Student: What chemical problem does this site on the bacterial DUF2202 domain-containing protein pose?

Tutor: It is largely greasy, with leucines and aromatic rings bordered by charged groups, so a binder must cover nonpolar surface while accommodating polar edges. The structures here are models, and every effect on binding is a prediction drawn from them.

Student: The target is: MLLDEHRAEAIYARVLLDFGDVRPFANIIGAEQTHAQALEGLFARYGLDRPANPYAAATVDGYPSVGAACAAGVEAEVDNAALYDRYLGLAMPDDVRRVLTSNRDASLDNHLPAFQRCAS

The starting minibinder is: NLSEKEEAENLLLPIIVVALLAINVDDDDDDDDDEEKEAKALVEKYANQLEKIGKRKGFSEEIIEEIKEKFRETYEKLRQ

A model of the two together, with the target as the first chain:
């Protein structure tokens, strides 16, 4: 899950690198950073080392246009929310469940509609 | 023994879930063996951290190995 947030951040950063501060990517990339930080907070709380982040804007694949990137953003946010649902099927303490639920809901309620508007 | 196992599960199960958040379980585009190798290496890295935590909490080696195996099984269940 954390690496998936890091990958999404890198992909959105690559769009900004290639096309400038285009919406919705400029608005959403801060939220991806917040999602990763919330997950990292759980690692600190439970005494676990964080994984290395292998993703960077310069090394991930780019898109040929903002429209293509927005269409990919729709799929990415749907897949991201579905992945949170897979984890949420596990027994977990309330603090962990609240972080996963909050990140999942932001993907579905905020990010997905923004990408859908861009892709249309 | 059942009481120790129940205590270990209650204290270590949350840590299993958080450790799984570090590992890529979505392997849908997997012509790439390197992603699977990296994920399995992370599984073993976090299994070793679970062991260190379990030892600090005073659990037996038998219980710790059982919890590490539960972690590996949960990873395999999630990656399906």
């Amino acid at each position: 899950m954390l690496l998936d947030e890091h990958r999404a951040e890198a992909i959105y950063a690559r769009v900004l690198l290639d096309f400038g501060d285009v919406r919705p990517f400029a608005n959403i990339i801060g939220a991806e950073q917040t999602h990763a930080q919330a997950l990292e907070g759980l690692f600190a709380r439970y005494g676990l080392d964080r994984p290395a982040n292998p993703y960077a804007a310069a090394t991930v694949d780019g898109y040929p246009s903002v429209g293509a990137a927005c269409a990919a953003g729709v799929e990415a946010e749907v897949d991201n929310a579905a992945l949170y649902d897979r984890y949420l099927g596990l027994a977990m303490p309330d603090d962990v469940r609240r972080v996963l639920t909050s990140n999942r809901d932001a993907s579905l309620d905020n990010h997905l509609p923004a990408f859908q508007r861009c892709a249309s | 023994n059942l009481s120790e196992k129940e205590e270990a599960e209650n204290l270590l199960l949350p840590i299993i879930v958080v450790a799984l958040l570090a590992i890529n379980v979505d392997d849908d585009d997997d012509d790439d063996d390197d992603e699977e190798k990296e994920a399995k290496a992370l599984v073993e890295k976090y299994a070793n951290q679970l062991e260190k935590i379990g030892k600090r909490k005073g659990f037996s080696e038998e219980i710790i190995e059982e919890i590490k195996e539960k972690f590996r099984e949960t990873y395999e269940k999630l990656r399906q």

In the first round, how do the binder edits Tyr46→Trp and Gln49→Arg affect the thermodynamic favourability of binding?

Tutor: It is predicted to go down. The binder's Tyr46 and Gln49 both hydrogen-bond to the target's Asp49. The replacements lose those bonds, and tryptophan also leaves the target's Phe43. Arginine forms no compensating salt bridge. We keep the starting design.

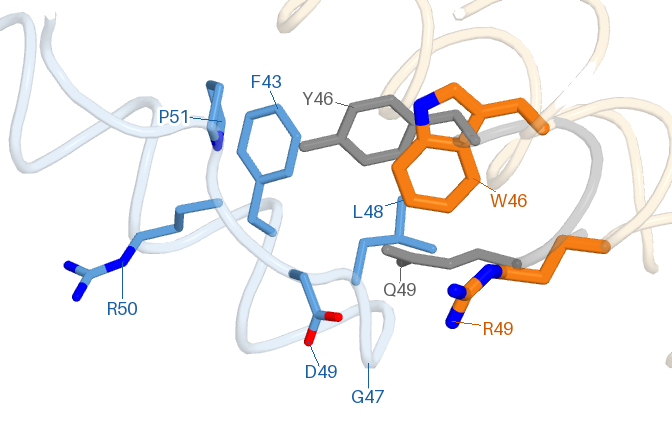
Tyr46→Trp and Gln49→Arg near the target's Phe43, Leu48 and Asp49, with old side chains gray, new ones orange and target residues blue. Only one of the repeated predictions is pictured each time, with dashes for its possible hydrogen bonds; the text follows the consensus of the predictions, so the two can differ.

Student: If Ile15→Val and Leu50→Ile were made, would binding suffer?

Tutor: No, predicted binding improves, making this the best design so far and the base for the next edits. Valine, one carbon smaller, still rests against the target's Tyr46 and Leu48, while position 50 has no lasting contact either way. The binder's Leu13 gains the target's Ala91, and its Tyr46 loses the target's Phe43. These shifts don't clearly explain the gain.

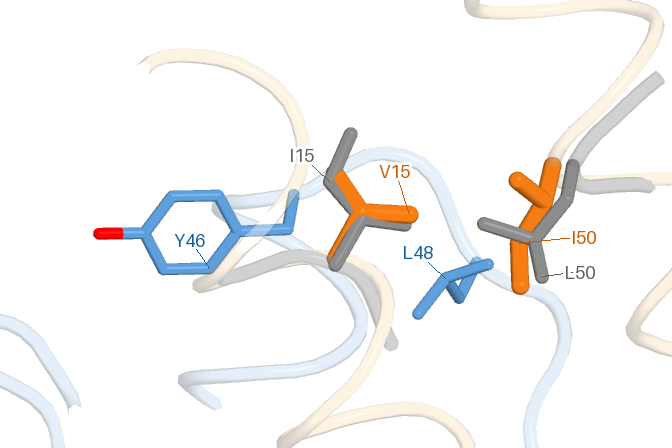
Ile15→Val and Leu50→Ile, with the target's Tyr46 and Leu48.

Student: Might a variant with Val18→Phe and Asp27→Leu be expected to bind more poorly?

Tutor: Yes, much poorer binding is expected. The binder's Val18 nestles among the target's Leu42, Phe43, Tyr46 and Leu48. Phenylalanine also reaches the target's Val96, but may crowd its neighbours, since the binder's Val15 loses the target's Tyr46. Leucine at 27 also removes a salt bridge to the target's Arg86. We drop both edits.

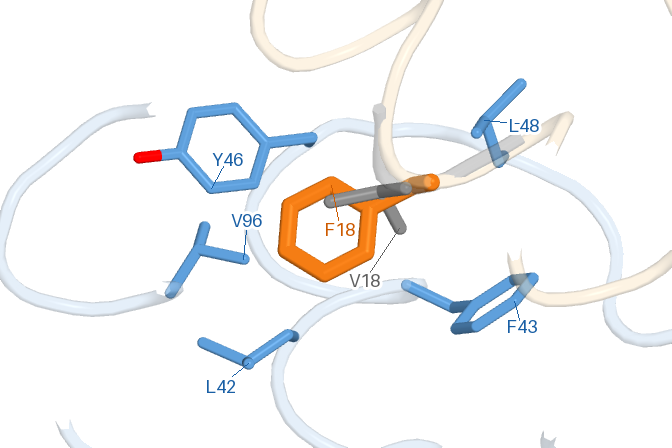
Val18→Phe among the target's Leu42, Phe43, Tyr46, Leu48 and Val96.

Student: How do Leu13→Phe, Ala19→Val and Ile53→Val affect the favourability of binding?

Tutor: It falls sharply in the prediction, so none is kept. Phenylalanine lies against the target's Ala91 as leucine does, Val19 makes fuller contact with the target's Leu48, and position 53 remains marginal. The contacts don't account for so large a loss.

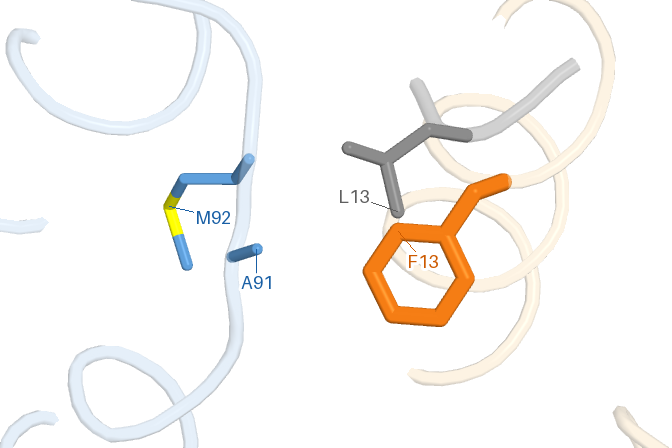
Leu13→Phe beside the target's Ala91 and Met92.

Student: Would binding suffer with Leu13→Met, Val15→Ile and Tyr46→Trp?

Tutor: Yes, it is predicted to suffer, and we discard them. Methionine only grazes the target's Ala91, while Ile15 keeps valine's partners. Tryptophan adds the target's Phe43 and Pro51 but again lacks the hydrogen bond to the backbone of the target's Asp49. That suggests tyrosine's polar hydroxyl matters more than a broader ring.

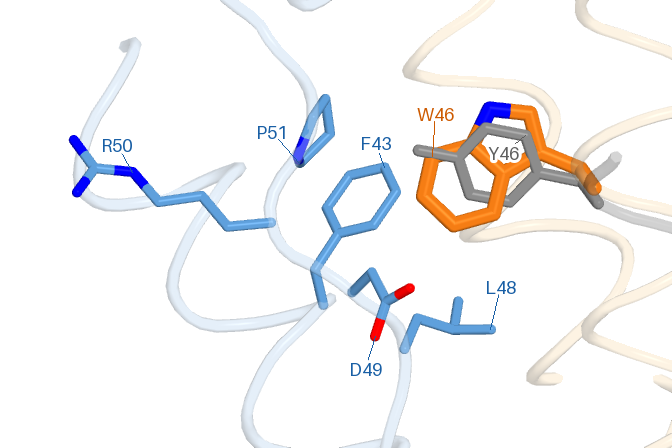
Tyr46→Trp near the target's Phe43, Leu48, Asp49 and Pro51.

Student: Should we expect poorer binding from Val18→Ala with Leu78→Phe?

Tutor: Yes, far poorer in the model, so neither stays. Phenylalanine in the binder's third helix keeps leucine's contacts with the target's Arg86, Tyr87 and Leu90. Alanine, though, gives up nearly all of valine's packing, and the binder's Leu21 loses the target's Phe43. An underfilled patch at position 18 is a plausible cause.

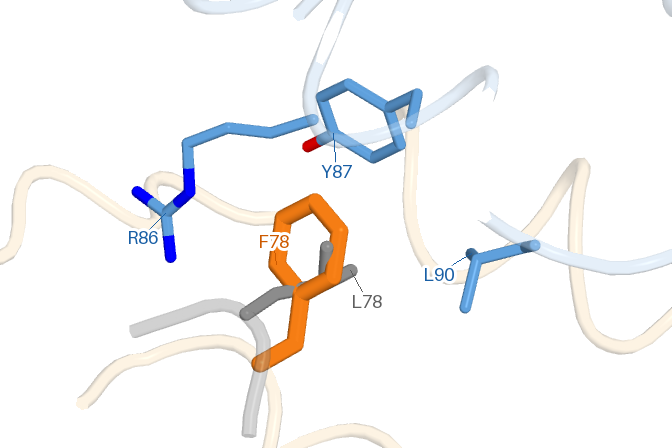
Leu78→Phe against the target's Arg86, Tyr87 and Leu90.

Student: What happens to the favourability of binding with Leu13→Met and Ala22→Ser?

Tutor: The computed favourability goes down, and the pair is set aside. Methionine again loosens contact with the target's Ala91. Serine keeps alanine's place against the target's Phe43 and Pro51, but brings a hydroxyl to nonpolar surroundings, which may carry a cost for shedding water.

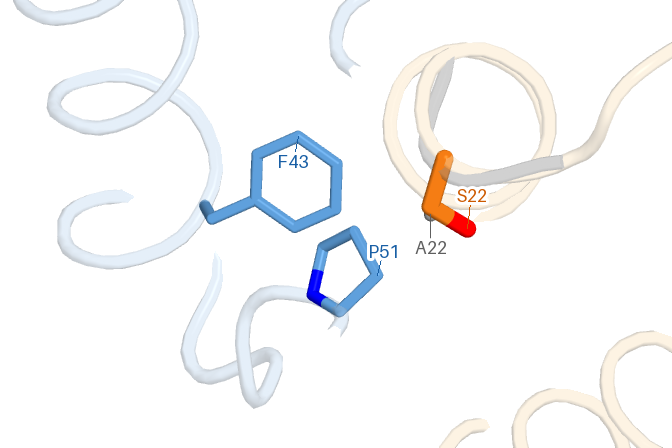
Ala22→Ser beside the target's Phe43 and Pro51.

Student: If we made Leu21→Gly, Ile53→Val and Arg79→Asp, would binding suffer?

Tutor: Yes, severely, by the prediction, so we move on without them. Leu21, late in the binder's first helix, fits against the target's Met1, Phe43, Tyr87 and Leu100. Glycine keeps the backbone hydrogen bonds to the target's Met1 and Leu2 but loses all that packing. Positions 53 and 79 hardly reach the target, making glycine the likeliest cause.

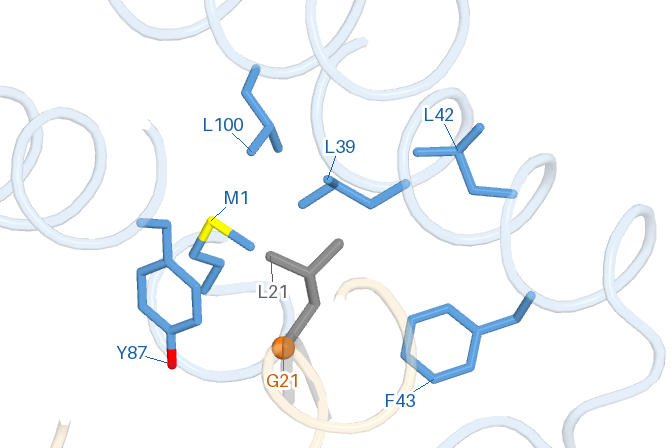
Leu21→Gly amid the target's Met1, Phe43, Tyr87 and Leu100.

Student: Might the Glu7→Arg and Asp28→Pro variant bind more poorly?

Tutor: No, binding should be similar in the model. Neither the first-helix position nor the loop position engages the target before or after, which probably explains the tolerance. The best design so far stands.

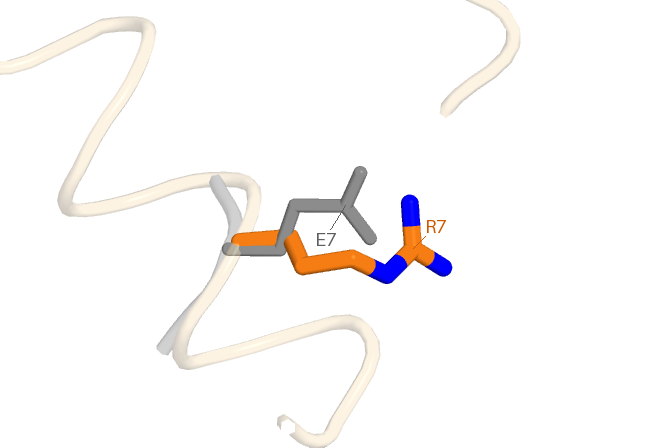
Glu7→Arg, with no target residue near enough to draw.

Student: How is favourability affected by Pro14→Val, Val15→Ile and Gln49→His?

Tutor: It is predicted to drop steeply, and all are rejected. Val14 keeps proline's contacts with the target's Tyr46 and Pro93, but Ile15 loses that tyrosine. Histidine stays against the target's Leu48 and Asp49 without glutamine's hydrogen bonds. As with arginine earlier, the flexible amide seems hard to replace.

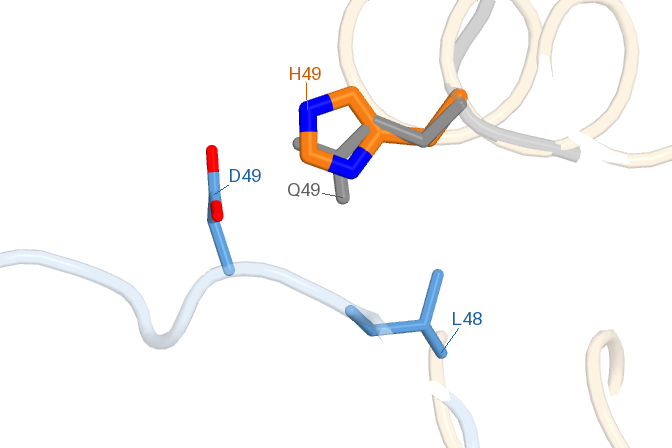
Gln49→His beside the target's Leu48 and Asp49.

Student: Would Leu20→Arg and Val25→Arg hurt binding?

Tutor: Yes, modelled binding suffers, so we leave them out. Arg25 gains a salt bridge to the target's Asp4 and a hydrogen bond to its Tyr55, but abandons valine's contacts with the target's Arg86 and Tyr87. Arg20 leans on that tyrosine without leucine's backbone hydrogen bond. The binder's Val15 and Val17 lose packing too, suggesting that the new bonds come at the expense of the helix's fit.

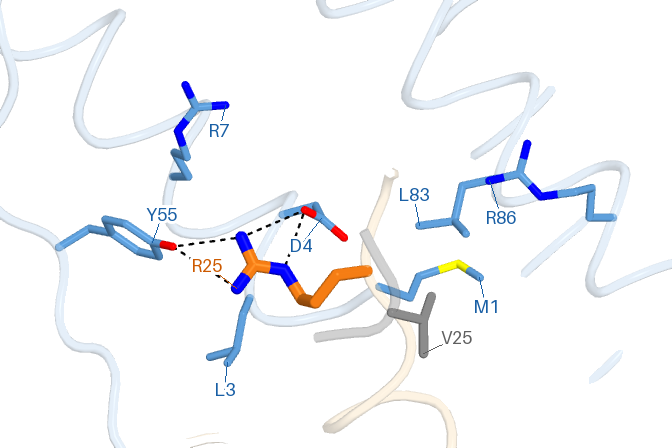
Val25→Arg near the target's Leu3, Asp4, Tyr55 and Arg86.

Student: Would you expect Ala19→Gly with Leu21→Gln to bind more poorly?

Tutor: Yes, poorer binding is expected, and neither carries forward. Glutamine keeps the backbone bonds and most of leucine's partners, but loses the target's Leu100 and puts an amide in a greasy pocket. Position 19 only brushes the target's Leu48 either way, though glycine may weaken the helix.

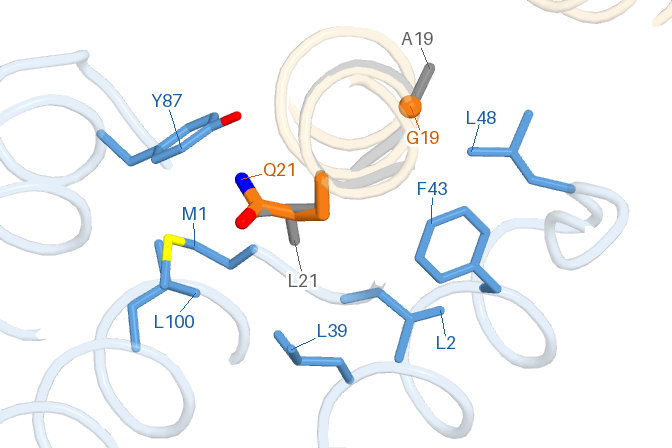
Leu21→Gln and Ala19→Gly near the target's Met1, Phe43, Leu48, Tyr87 and Leu100.

Student: How does favourability respond to Ala22→Leu, Asn24→Val and Asp26→Leu?

Tutor: The model has it falling a long way, so these go too. Leu22 adds the target's Leu3, Val24 engages its Met1 and Tyr87, and Leu26 trades an unfavourable approach to its Asp4 for packing on its Leu83. The binder's Val25 does lose its backbone bond to the target's Arg86, but the contacts explain the large drop poorly.

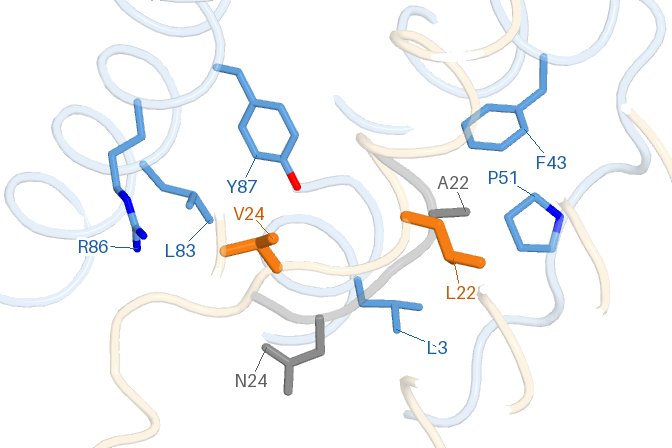
Ala22→Leu and Asn24→Val near the target's Leu3, Phe43, Pro51 and Tyr87.

Student: If Leu13→Val, Leu21→Trp and Arg79→Gln were made, would binding suffer?

Tutor: Yes, it is predicted to suffer badly, and we keep none. The model cannot place this binder reliably, so its new contacts are unknown. Tryptophan may be too bulky for leucine's pocket between the target's Phe43, Tyr87 and Leu100, but that is only an inference.

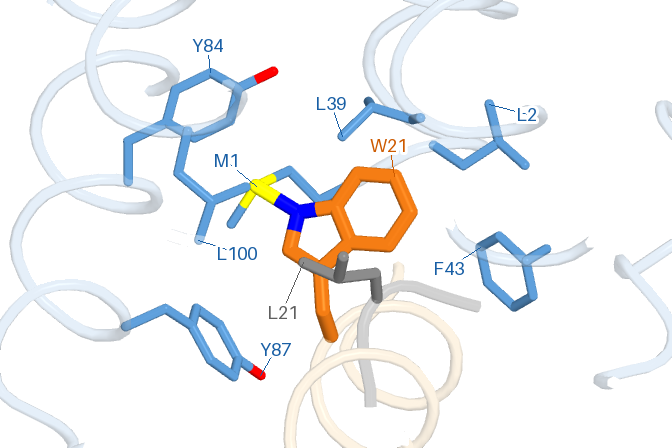
Leu21→Trp with the target's Met1, Phe43, Tyr87 and Leu100.

Student: Might a variant with Leu13→Gly, Leu42→Met and Lys70→Leu bind more poorly?

Tutor: No, it is expected to bind better, and it becomes the best design so far, with all three carried forward. Glycine gives up contact with the target's Ala91, the binder's Met42 just reaches the target's Pro51, and position 70 stays off the interface. The Ala91 contact appears dispensable, but the contacts neither explain the gain nor single out an edit.

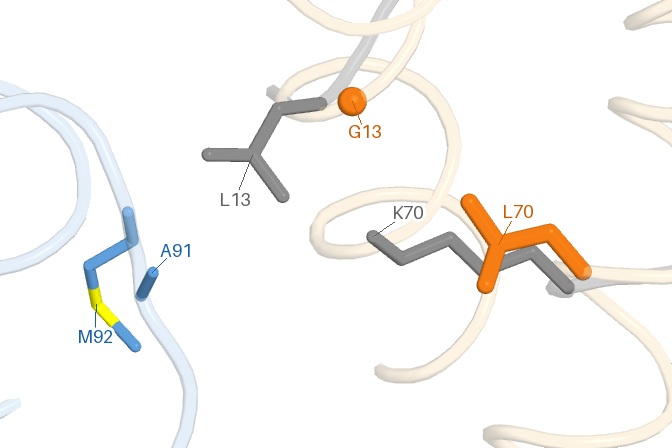
Leu13→Gly and Lys70→Leu, with the target's Ala91 and Met92.

Student: What do Leu21→Gly, Ala22→Leu and Asp26→Gly do to favourability?

Tutor: They greatly lower it in the prediction and are dropped. Glycine again empties the pocket at 21, and Leu22 merely keeps alanine's contacts with the target's Phe43 and Pro51. Gly26 removes the like-charge approach to the target's Asp4, but any relief seems outweighed by the lost packing.

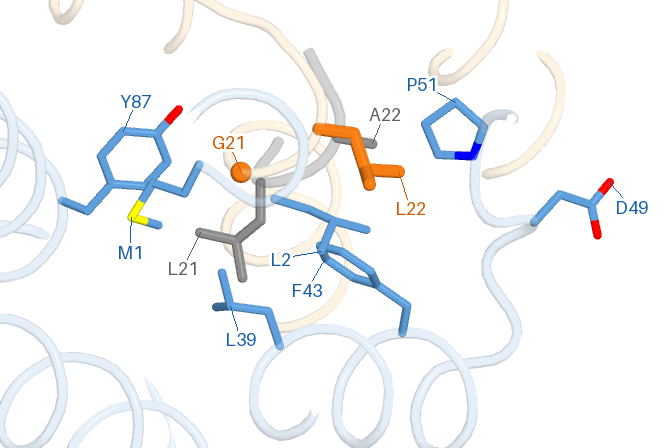
Leu21→Gly and Ala22→Leu near the target's Met1, Phe43, Pro51 and Tyr87.

Student: Would binding suffer from Asp32→Ser and Lys45→Asn?

Tutor: No, it is predicted to hold steady, and the best design so far is unchanged. Neither position has a lasting target contact, old or new. The binder's Gln49 does lose a hydrogen bond to the target's Asp49, so that particular bond seems not to be essential.

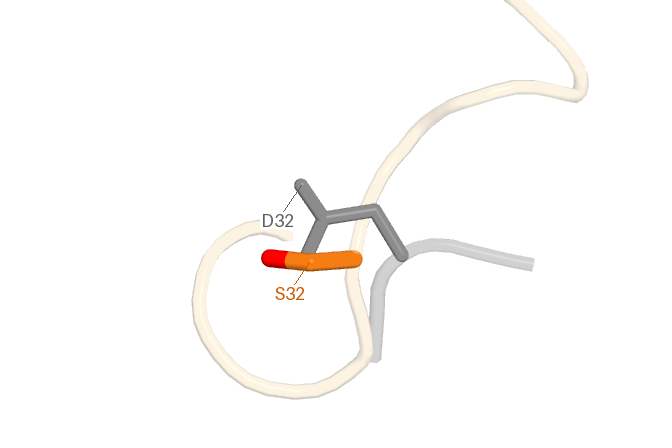
Asp32→Ser, with no target residue within drawing range.

Student: Might Lys37→Arg with Lys77→Gln be expected to bind more poorly?

Tutor: No, similar binding is expected, so we don't adopt them. These positions, in the binder's second and third helices, stay clear of the target with either side chain.

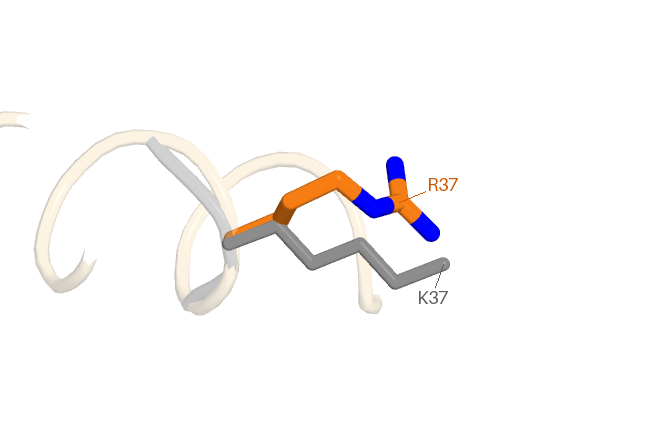
Lys37→Arg, with no target residue close enough to show.

Student: Which design is best overall?

Tutor: The one combining Ile15→Val, Leu50→Ile, Leu13→Gly, Leu42→Met and Lys70→Leu. It is predicted to bind better than the start, with a confidently modelled interface. Its sequence is: NLSEKEEAENLLGPVIVVALLAINVDDDDDDDDDEEKEAKAMVEKYANQIEKIGKRKGFSEEIIEEIKELFRETYEKLRQ

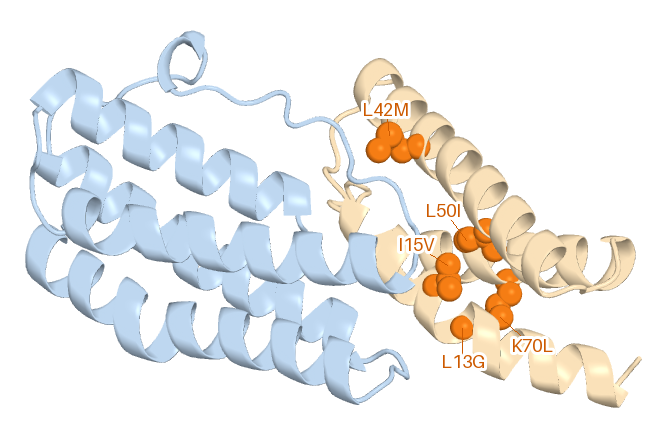
The final complex, with the target pale blue, the binder pale orange and side chains that differ from the start as orange spheres.

Student: So what does this target want from a binder?

Tutor: The predictions favor a first helix with closely fitted nonpolar side chains. The binder's Val18 and Leu21 fill the patches around the target's Phe43, supported by Pro14, Val15, Val17 and a small Ala22. Backbone hydrogen bonds secure this stretch and the following loop to the target's Met1, Leu2, Arg86 and Tyr87.

On one flank, the predictions favor the binder's Tyr46 and Gln49, which can hydrogen-bond to the target's Asp49. On the other, the binder's Thr74 and Leu78 cover the target's Leu90, Arg86 and Tyr87.

They argue against shrinking or enlarging binder positions 18 and 21, putting polar groups at 21 or 22, adding bulk at 22, and using tryptophan at 46. Extra contacts alone don't ensure better predicted binding. Because every round combines edits, these preferences for individual positions remain inferences.